Substitutions in a nanobody designed against the toxin RelE

The target was the addiction module toxin RelE, the toxic partner of a bacterial toxin-antitoxin pair. The 92-residue chain used here may represent only one domain of the protein.

Target sequence: MRVEYDPDFLKQLKKLDVRIRNRFKKVIIIFSKDPNNSVLNNHKLKDEWVGYRSIDVTNDYRAIYEEVKVGNETFAYFSAFGTHEELYSSIN

Starting nanobody (VHH) sequence: QVQLQESGGGTVQPGGSLKLSCSAAPEIAFRIRHMGWFRQAPGQEREFVAGIRWFSGYTYYADSVKGRFTISRDNAMNAVYLQMNSVKAEDTAVYYCAASTDPRRRRSEQDYDYWGQGTQVTVSS

Co-folded model of the target and the binder:
């Protein structure tokens, strides 16, 4: 699956320790080959994130994306990166 | 100075159709992540009508308009549209265009950063 990145996603990722950024690089290679690989824990989100999907990057860090159709092609557009608490703490 | 500008309001008979338009100024266009429509009838609070995720085109609606209204966008024109079909008397309101810089789906007026001035829609016989 082809991937694209929101500038805000890249900004969030750039703030993080090189260890987390390197883990994302490995995860995105797995995702590009098979977005359904069980290691990713790829699943639909609800509530404020409805229409988005999440993949696991570390035990705590998640990458949030949505599927975008352009003609006959679908690609993944990555919109947010953060810990579970950072991404979901405002849902209440 | 105008960041969002609505057009297309007017009078329409029950069961009729009307199309609203909203254009965003180039200065804010690159910050937009959602656009949406809200409405306010006299004596009522402003309520969410429809929203669209700017890049993907994912749409979402208030239950009261689902199946009757369609939101769409034109990224090249920095514009969003609301096609209103099968209109009812309760659709009479001032319709406001709004834009948010947050990627999350937003249904509260407090979550929108930019607002138009409103366009009147009147459903009457």
């Amino acid at each position: 699956m082809r991937v694209e990145y929101d500038p805000d996603f890249l900004k969030q990722l750039k703030k993080l320790d090189v260890r987390i950024r390197n883990r994302f690089k490995k995860v995105i290679i797995i995702f590009s080959k098979d977005p359904n690989n069980s290691v990713l824990n790829n699943h639909k989100l609800k509530d404020e994130w409805v229409g988005y999907r999440s993949i696991d990057v570390t035990n705590d860090y998640r990458a949030i994306y949505e599927e975008v159709k352009v003609g006959n092609e679908t690609f993944a557009y990555f919109s947010a990166f953060g810990t579970h608490e950072e991404l979901y703490s405002s849902i209440n | 100075q105008v960041q969002l500008q609505e057009s297309g309001g007017g009078t329409v008979q029950p069961g009729g159709s009307l199309k609203l338009s909203c254009s965003a100024a180039p200065e804010i266009a690159f910050r937009i992540r959602h656009m949406g429509w809200f409405r306010q009838a006299p004596g009522q609070e402003r309520e969410f009508v429809a929203g669209i995720r700017w890049f993907s085109g994912y749409t979402y609606y208030a239950d009261s308009v689902k199946g009757r209204f369609t939101i769409s966008r034109d990224n090249a024109m920095n514009a969003v549209y609301l096609q209103m079909n099968s209109v009812k008397a309760e659709d009479t309101a001032v319709y406001y265009c709004a834009a948010s810089t947050d990627p999350r789906r937003r249904r509260s007026e407090q979550d929108y950063d930019y607002w138009g001035q409103g366009t009147q829609v009147t459903v009457s016989s």

The site on the target combined an acidic patch (Asp6 and Asp8), a loop from Asp47 to Tyr52, a strand surface including Glu66, Val68, Tyr77 and Ser79, and the tail around Ser90. The nanobody approached it with its binding loops, CDR1, CDR2 and CDR3. Residues are numbered sequentially along each chain, without an antibody numbering scheme.

All structures and outcomes here are model predictions, and none was tested by experiment. Each variant was made from the best design so far and compared with it, and its substitutions were carried forward only if it was superior by the score.

R104Y, in CDR3, was predicted to bind worse than the starting design. The binder's Arg104 had lain against target Glu48 and Trp49 and hydrogen-bonded to Ser90, whereas the variant could not be placed reliably on the target. A rigid, neutral ring probably suited this acidic loop less well than a flexible, positive side chain.

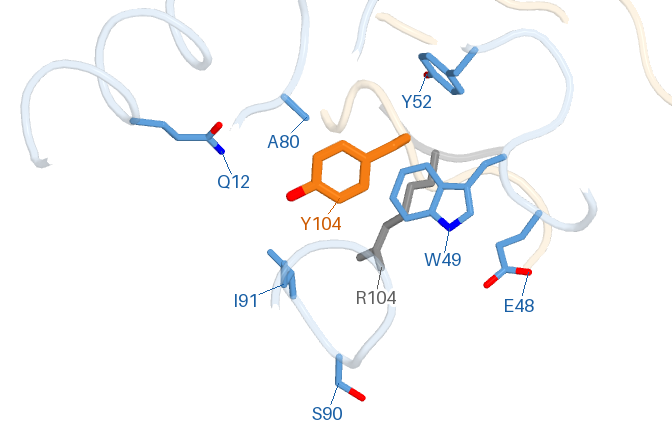
R104Y near target Glu48, Trp49 and Ser90, with the old side chain in gray, the new one in orange and target residues in blue. Here and below, any dashes link polar atoms that lie close in one sampled model; the text goes by what most predictions agree on, which may be fewer bonds.

Y58L+R104P was inferior by the score, and its binding position was uncertain. In CDR2, leucine replaced a ring that had rested on target Gly51. In CDR3, proline removed the arginine's charge and reach and restricted the backbone. Either change could have been responsible.

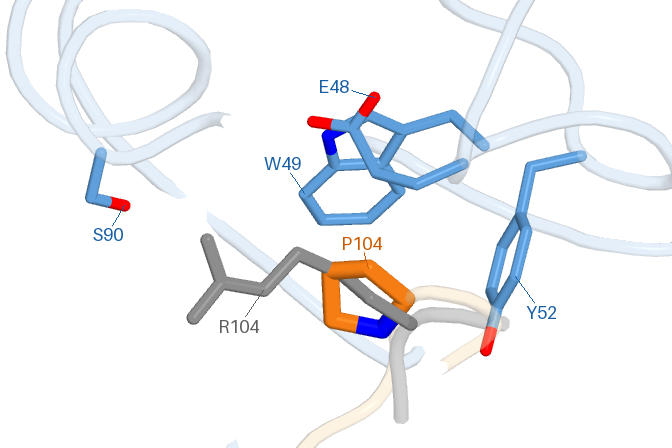
The R104P substitution with target Glu48, Trp49, Tyr52 and Ser90.

With R53F+S56N, both in CDR2, the modelled interaction got weaker. The binder's Arg53 had formed a salt bridge with target Glu66 and hydrogen bonds to Tyr52 and the Val50 backbone, while Ser56 had hydrogen-bonded to Glu66. No dependable complex emerged, perhaps because the polar contacts around that glutamate were disturbed from two sides.

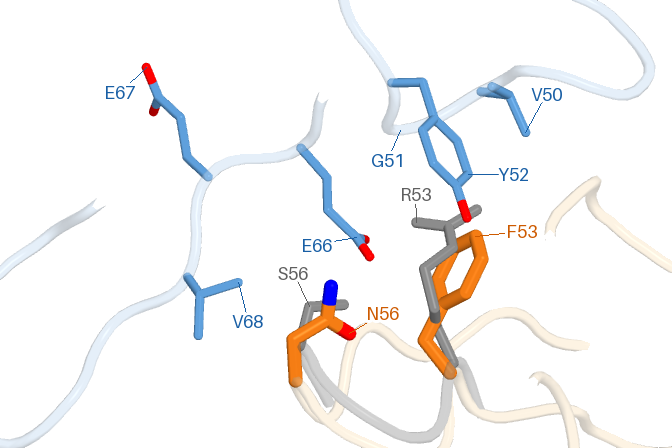
R53F+S56N laid onto the earlier design's pose, near target Val50, Tyr52 and Glu66.

Y58F left predicted binding about the same and was not kept. Phenylalanine still covered target Gly51 and also touched Val50. Glycine leaves backbone exposed for a flat ring to lie on, and the tyrosine hydroxyl apparently added little.

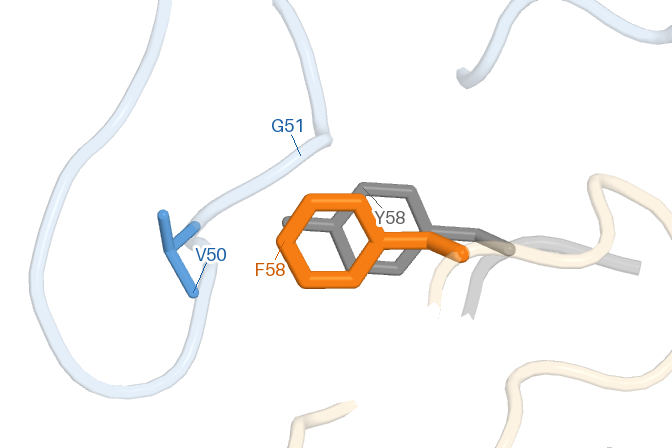
Y58F beside target Val50 and Gly51.

H34S+R105F was predicted to bind better and became the best design so far. In CDR1, His34 had only grazed target Tyr52, and serine made no lasting contact. In CDR3, Phe105 kept the backbone-to-backbone hydrogen bond with target Glu48 and lay against that residue, where arginine had lain against Val50. The ring may have fitted the loop better, or the smaller serine may have eased the binder's own packing; the pair did not separate these possibilities.

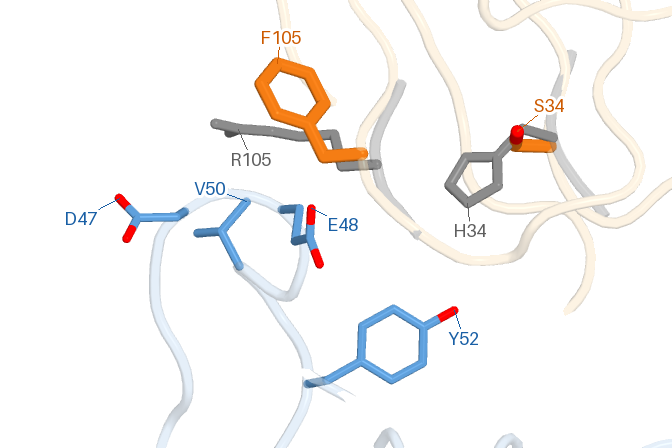
H34S+R105F with target Asp47, Glu48, Val50 and Tyr52.

R33H, in CDR1, was predicted to weaken binding. The binder's Arg33 had formed salt bridges with target Asp6 and Asp8, but histidine only brushed them and Tyr52. Being shorter and mostly uncharged, it was probably a poor partner for the aspartates, and a new contact between binder Tyr60 and target Val50 did not make up the loss.

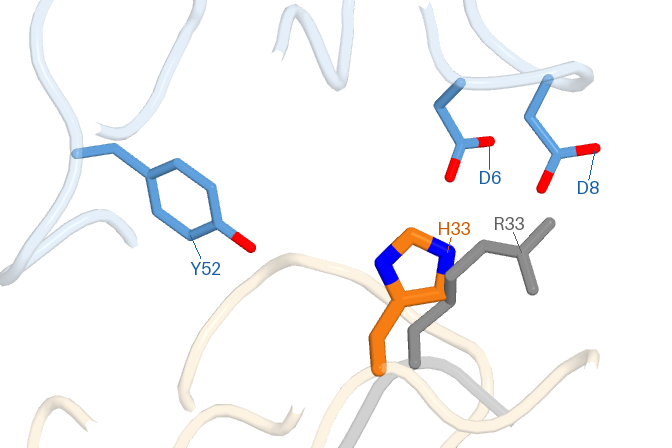
R33H near target Asp6, Asp8 and Tyr52.

R53N was about equal by the score and was not adopted. Asparagine stayed against target Tyr52 but lacked the arginine's hydrogen bonds to that residue and the Val50 backbone. Elsewhere, binder Pro103 gained contact with Tyr52, while Arg33 lost its salt bridge to target Asp8. The contacts did not readily explain why these losses cost so little.

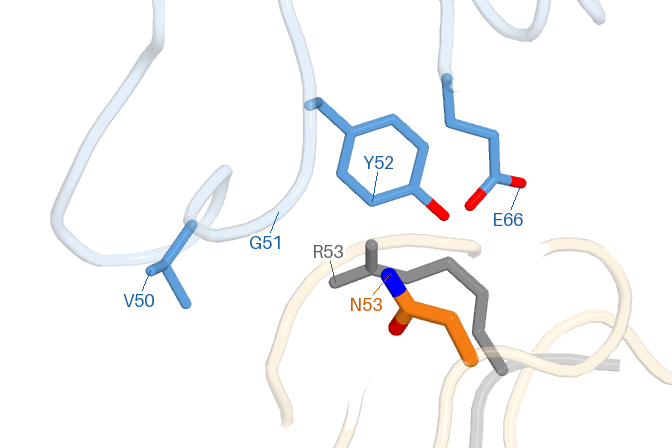
R53N among target Val50, Gly51, Tyr52 and Glu66.

R33Y was predicted to bind far worse, with no credible placement on the target. Tyrosine can donate a hydrogen bond, but it lacks the positive charge that had paired with target Asp6 and Asp8, which was the likely problem.

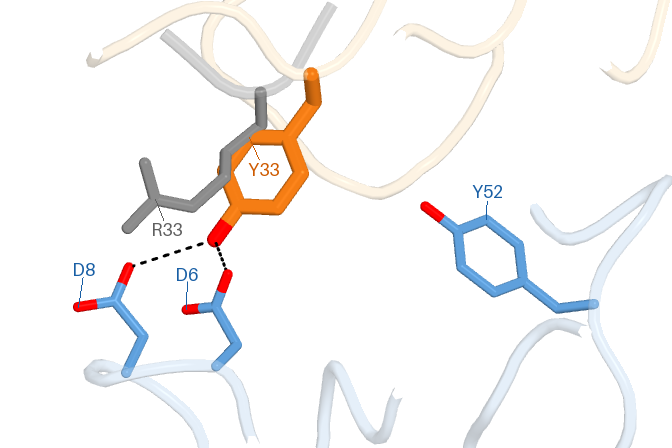
R33Y with target Asp6, Asp8 and Tyr52.

F105W made little difference to the modelled interaction, so phenylalanine stayed. Tryptophan preserved both the backbone hydrogen bond and the packing with target Glu48. There seemed to be room for a larger ring, but nothing further for it to gain.

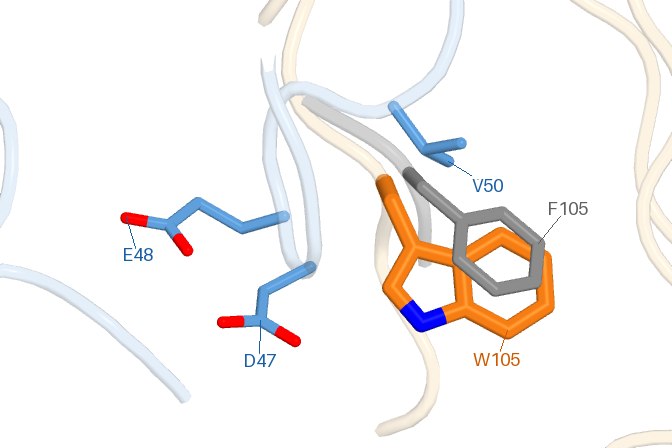
F105W next to target Asp47, Glu48 and Val50.

With S56D, the modelled interaction got much weaker. The binder's Ser56 had sat against target Glu66 and hydrogen-bonded to it, and the variant had no trustworthy bound arrangement. Aspartate exchanged a hydrogen-bond donor for a negative charge, which probably repelled the glutamate.

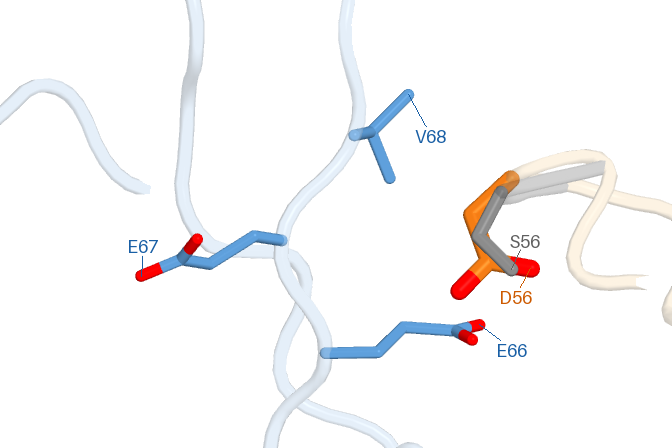
S56D laid onto the earlier design's pose, by target Glu66, Glu67 and Val68.

S56R+F105R was far inferior by the score, and its position on the target was unresolved. Arginine at binder position 56 could in principle pair with target Glu66, but may have been too large for the serine's place. The return to arginine at 105 also removed the ring from target Glu48, so the loss could not be assigned to one substitution.

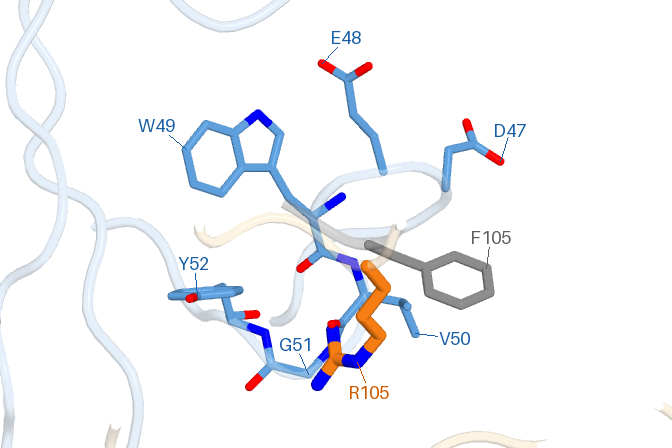
The F105R substitution laid onto the earlier design's pose, along the target loop from Asp47 to Tyr52.

R53K+F105Y was predicted to bind worse. Lysine retained the charge and the contact with target Tyr52, but not the hydrogen bonds to Tyr52 and the Val50 backbone. Tyr105 only skimmed target Glu48 and Val50 and lost the backbone hydrogen bond, although binder Pro103 gained packing with Tyr52. Since R53N had shed the same bonds at little cost, the loosened CDR3 was a plausible but unproven cause.

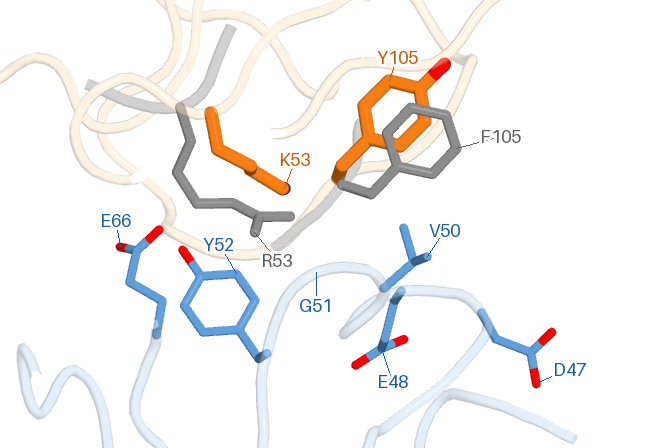
R53K+F105Y with target Glu48, Val50, Tyr52 and Glu66.

R33W was predicted to weaken binding greatly and yielded no reliable complex. Like tyrosine, tryptophan put a bulky, neutral ring where arginine had bridged to target Asp6 and Asp8. Added surface apparently could not substitute for complementary charge.

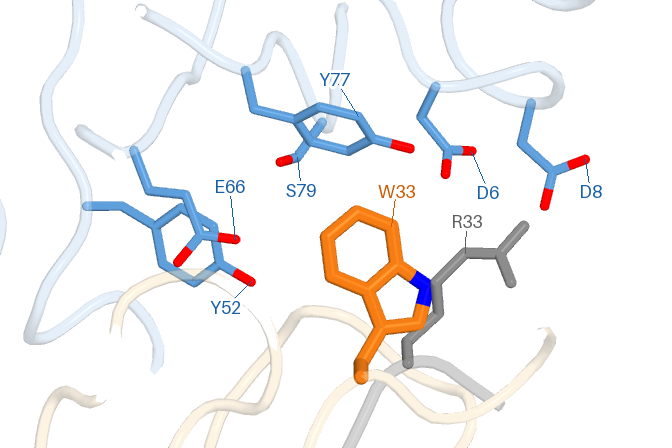
R33W near target Asp6, Asp8, Tyr52 and Tyr77.

R53Q was inferior by the score. Glutamine kept the hydrogen bond to the target's Val50 backbone and the packing with Tyr52, but lost the hydrogen bond to Tyr52. Binder Ser56 gained a backbone hydrogen bond to target Glu66 and Pro103 gained contact with Tyr52, while Arg33 lost its salt bridge to Asp8. That bridge had also gone with R53N, so the contacts left the difference unexplained.

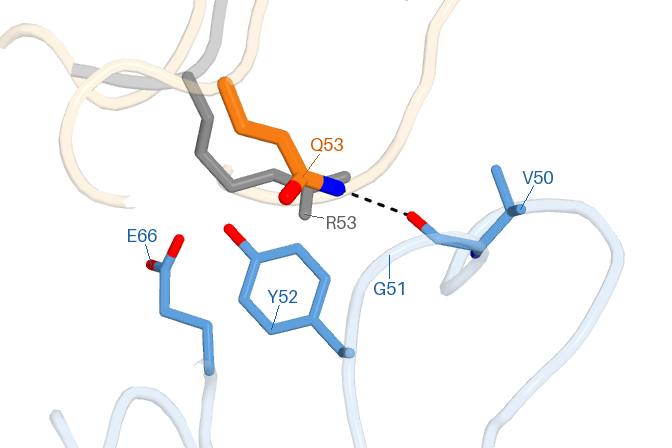
R53Q among target Val50, Gly51, Tyr52 and Glu66.

R33N+R104K was predicted to bind much worse and could not be positioned with confidence. Asparagine removed the charge facing target Asp6 and Asp8. Lysine kept a charge at 104, where arginine in the best design so far lay against target Glu48 and Trp49 and formed a salt bridge with Glu48. Earlier results suggested that the change at 33 could suffice for the loss, leaving lysine's effect unknown.

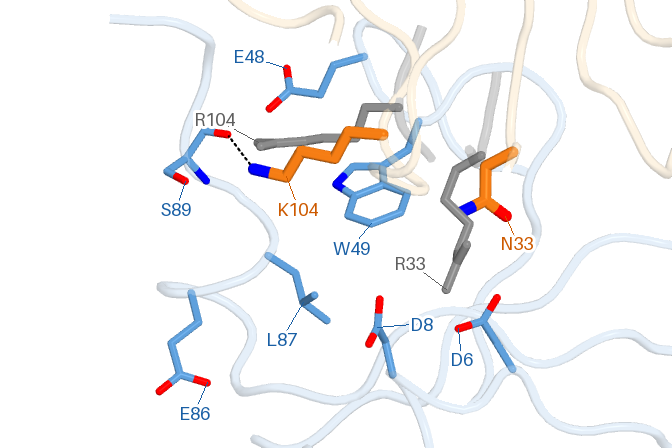
R33N+R104K with target Asp6, Asp8, Glu48 and Trp49.

F55V, in CDR2, was predicted to strengthen binding and was carried forward. Valine lay against target Tyr77, just as phenylalanine had. The contact alone did not explain the gain, though a compact hydrophobic side chain may have fitted this strand surface more easily.

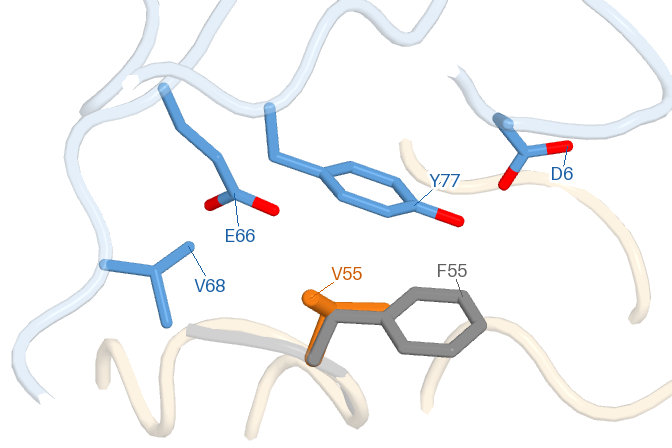
F55V near target Glu66, Val68 and Tyr77.

With S100T, in CDR3, the modelled interaction got stronger, and this variant became the best design so far. Neither serine nor threonine touched the target consistently. However, binder Arg53 gained a hydrogen bond to the target's Gly51 backbone and packing with Glu66. The effect was probably indirect, with the branched threonine perhaps steadying the binding loops.

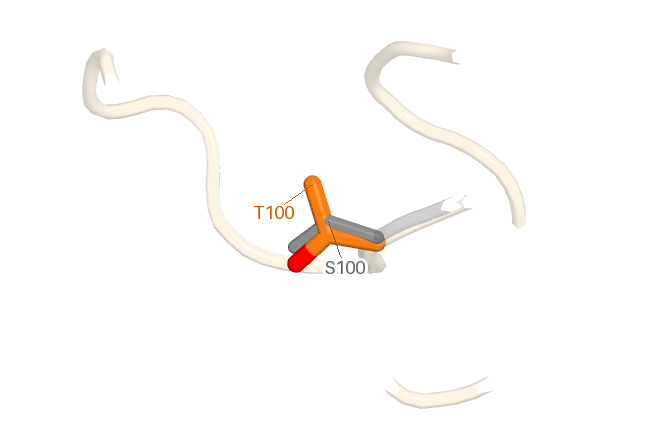
S100T, with no target residue close enough to be drawn.

R33N+S56E was far inferior by the score and had no dependable binding position. Asparagine replaced an arginine that paired with target Asp6 and Asp8 and by then also hydrogen-bonded to the Ser79 backbone. Glutamate placed a negative charge where binder Ser56 had bonded to target Glu66. Both changes resembled earlier unfavorable ones, but their shares could not be separated.

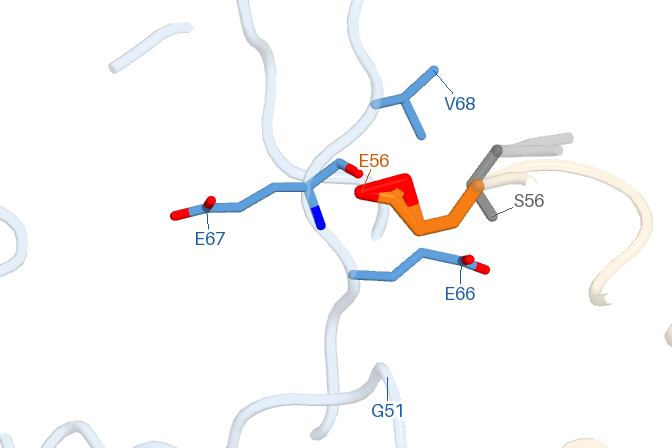
The S56E substitution near target Gly51, Glu66 and Val68.

The best design overall carried H34S+F55V+S100T+R105F. It was predicted to bind far better than the starting design, and its interface was modelled with confidence.

Final nanobody sequence: QVQLQESGGGTVQPGGSLKLSCSAAPEIAFRIRSMGWFRQAPGQEREFVAGIRWVSGYTYYADSVKGRFTISRDNAMNAVYLQMNSVKAEDTAVYYCAATTDPRFRRSEQDYDYWGQGTQVTVSS

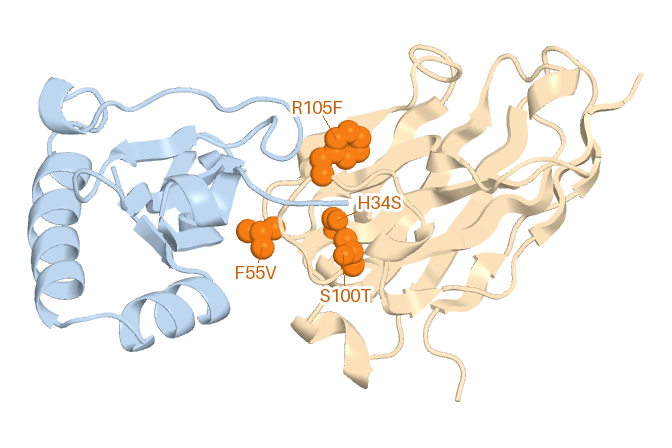
The whole final complex, with the target in pale blue, the binder in pale orange and the side chains that differ from the start as orange spheres.

For this target, the predictions favored matching the acidic residues with well-placed positive charges and hydrogen-bond donors. The clearest need was arginine at binder position 33, facing target Asp6 and Asp8. A small donor, serine, suited position 56 beside Glu66, and arginine suited 104 against Glu48, Trp49 and Ser90. Arginine at 53 linked the target's Val50 and Gly51 backbone with Glu66, although asparagine did about as well in an earlier design.

Around these polar contacts, the predictions favored compact valine at binder position 55 against target Val68 and Tyr77, and tyrosine or phenylalanine at 58 over Gly51. Phenylalanine or tryptophan suited 105, with its backbone bonded to Glu48. Binder Tyr60 on target Val50, and Pro103 against Trp49 and bonded to Tyr52, completed the interface but were never varied. Away from direct contact, threonine was favored at 100, while serine at 34 was supported only together with Phe105. The predictions argued against neutral rings at 33, tyrosine at 104, glutamine at 53 and, at 56, a negative charge facing the target's Glu66.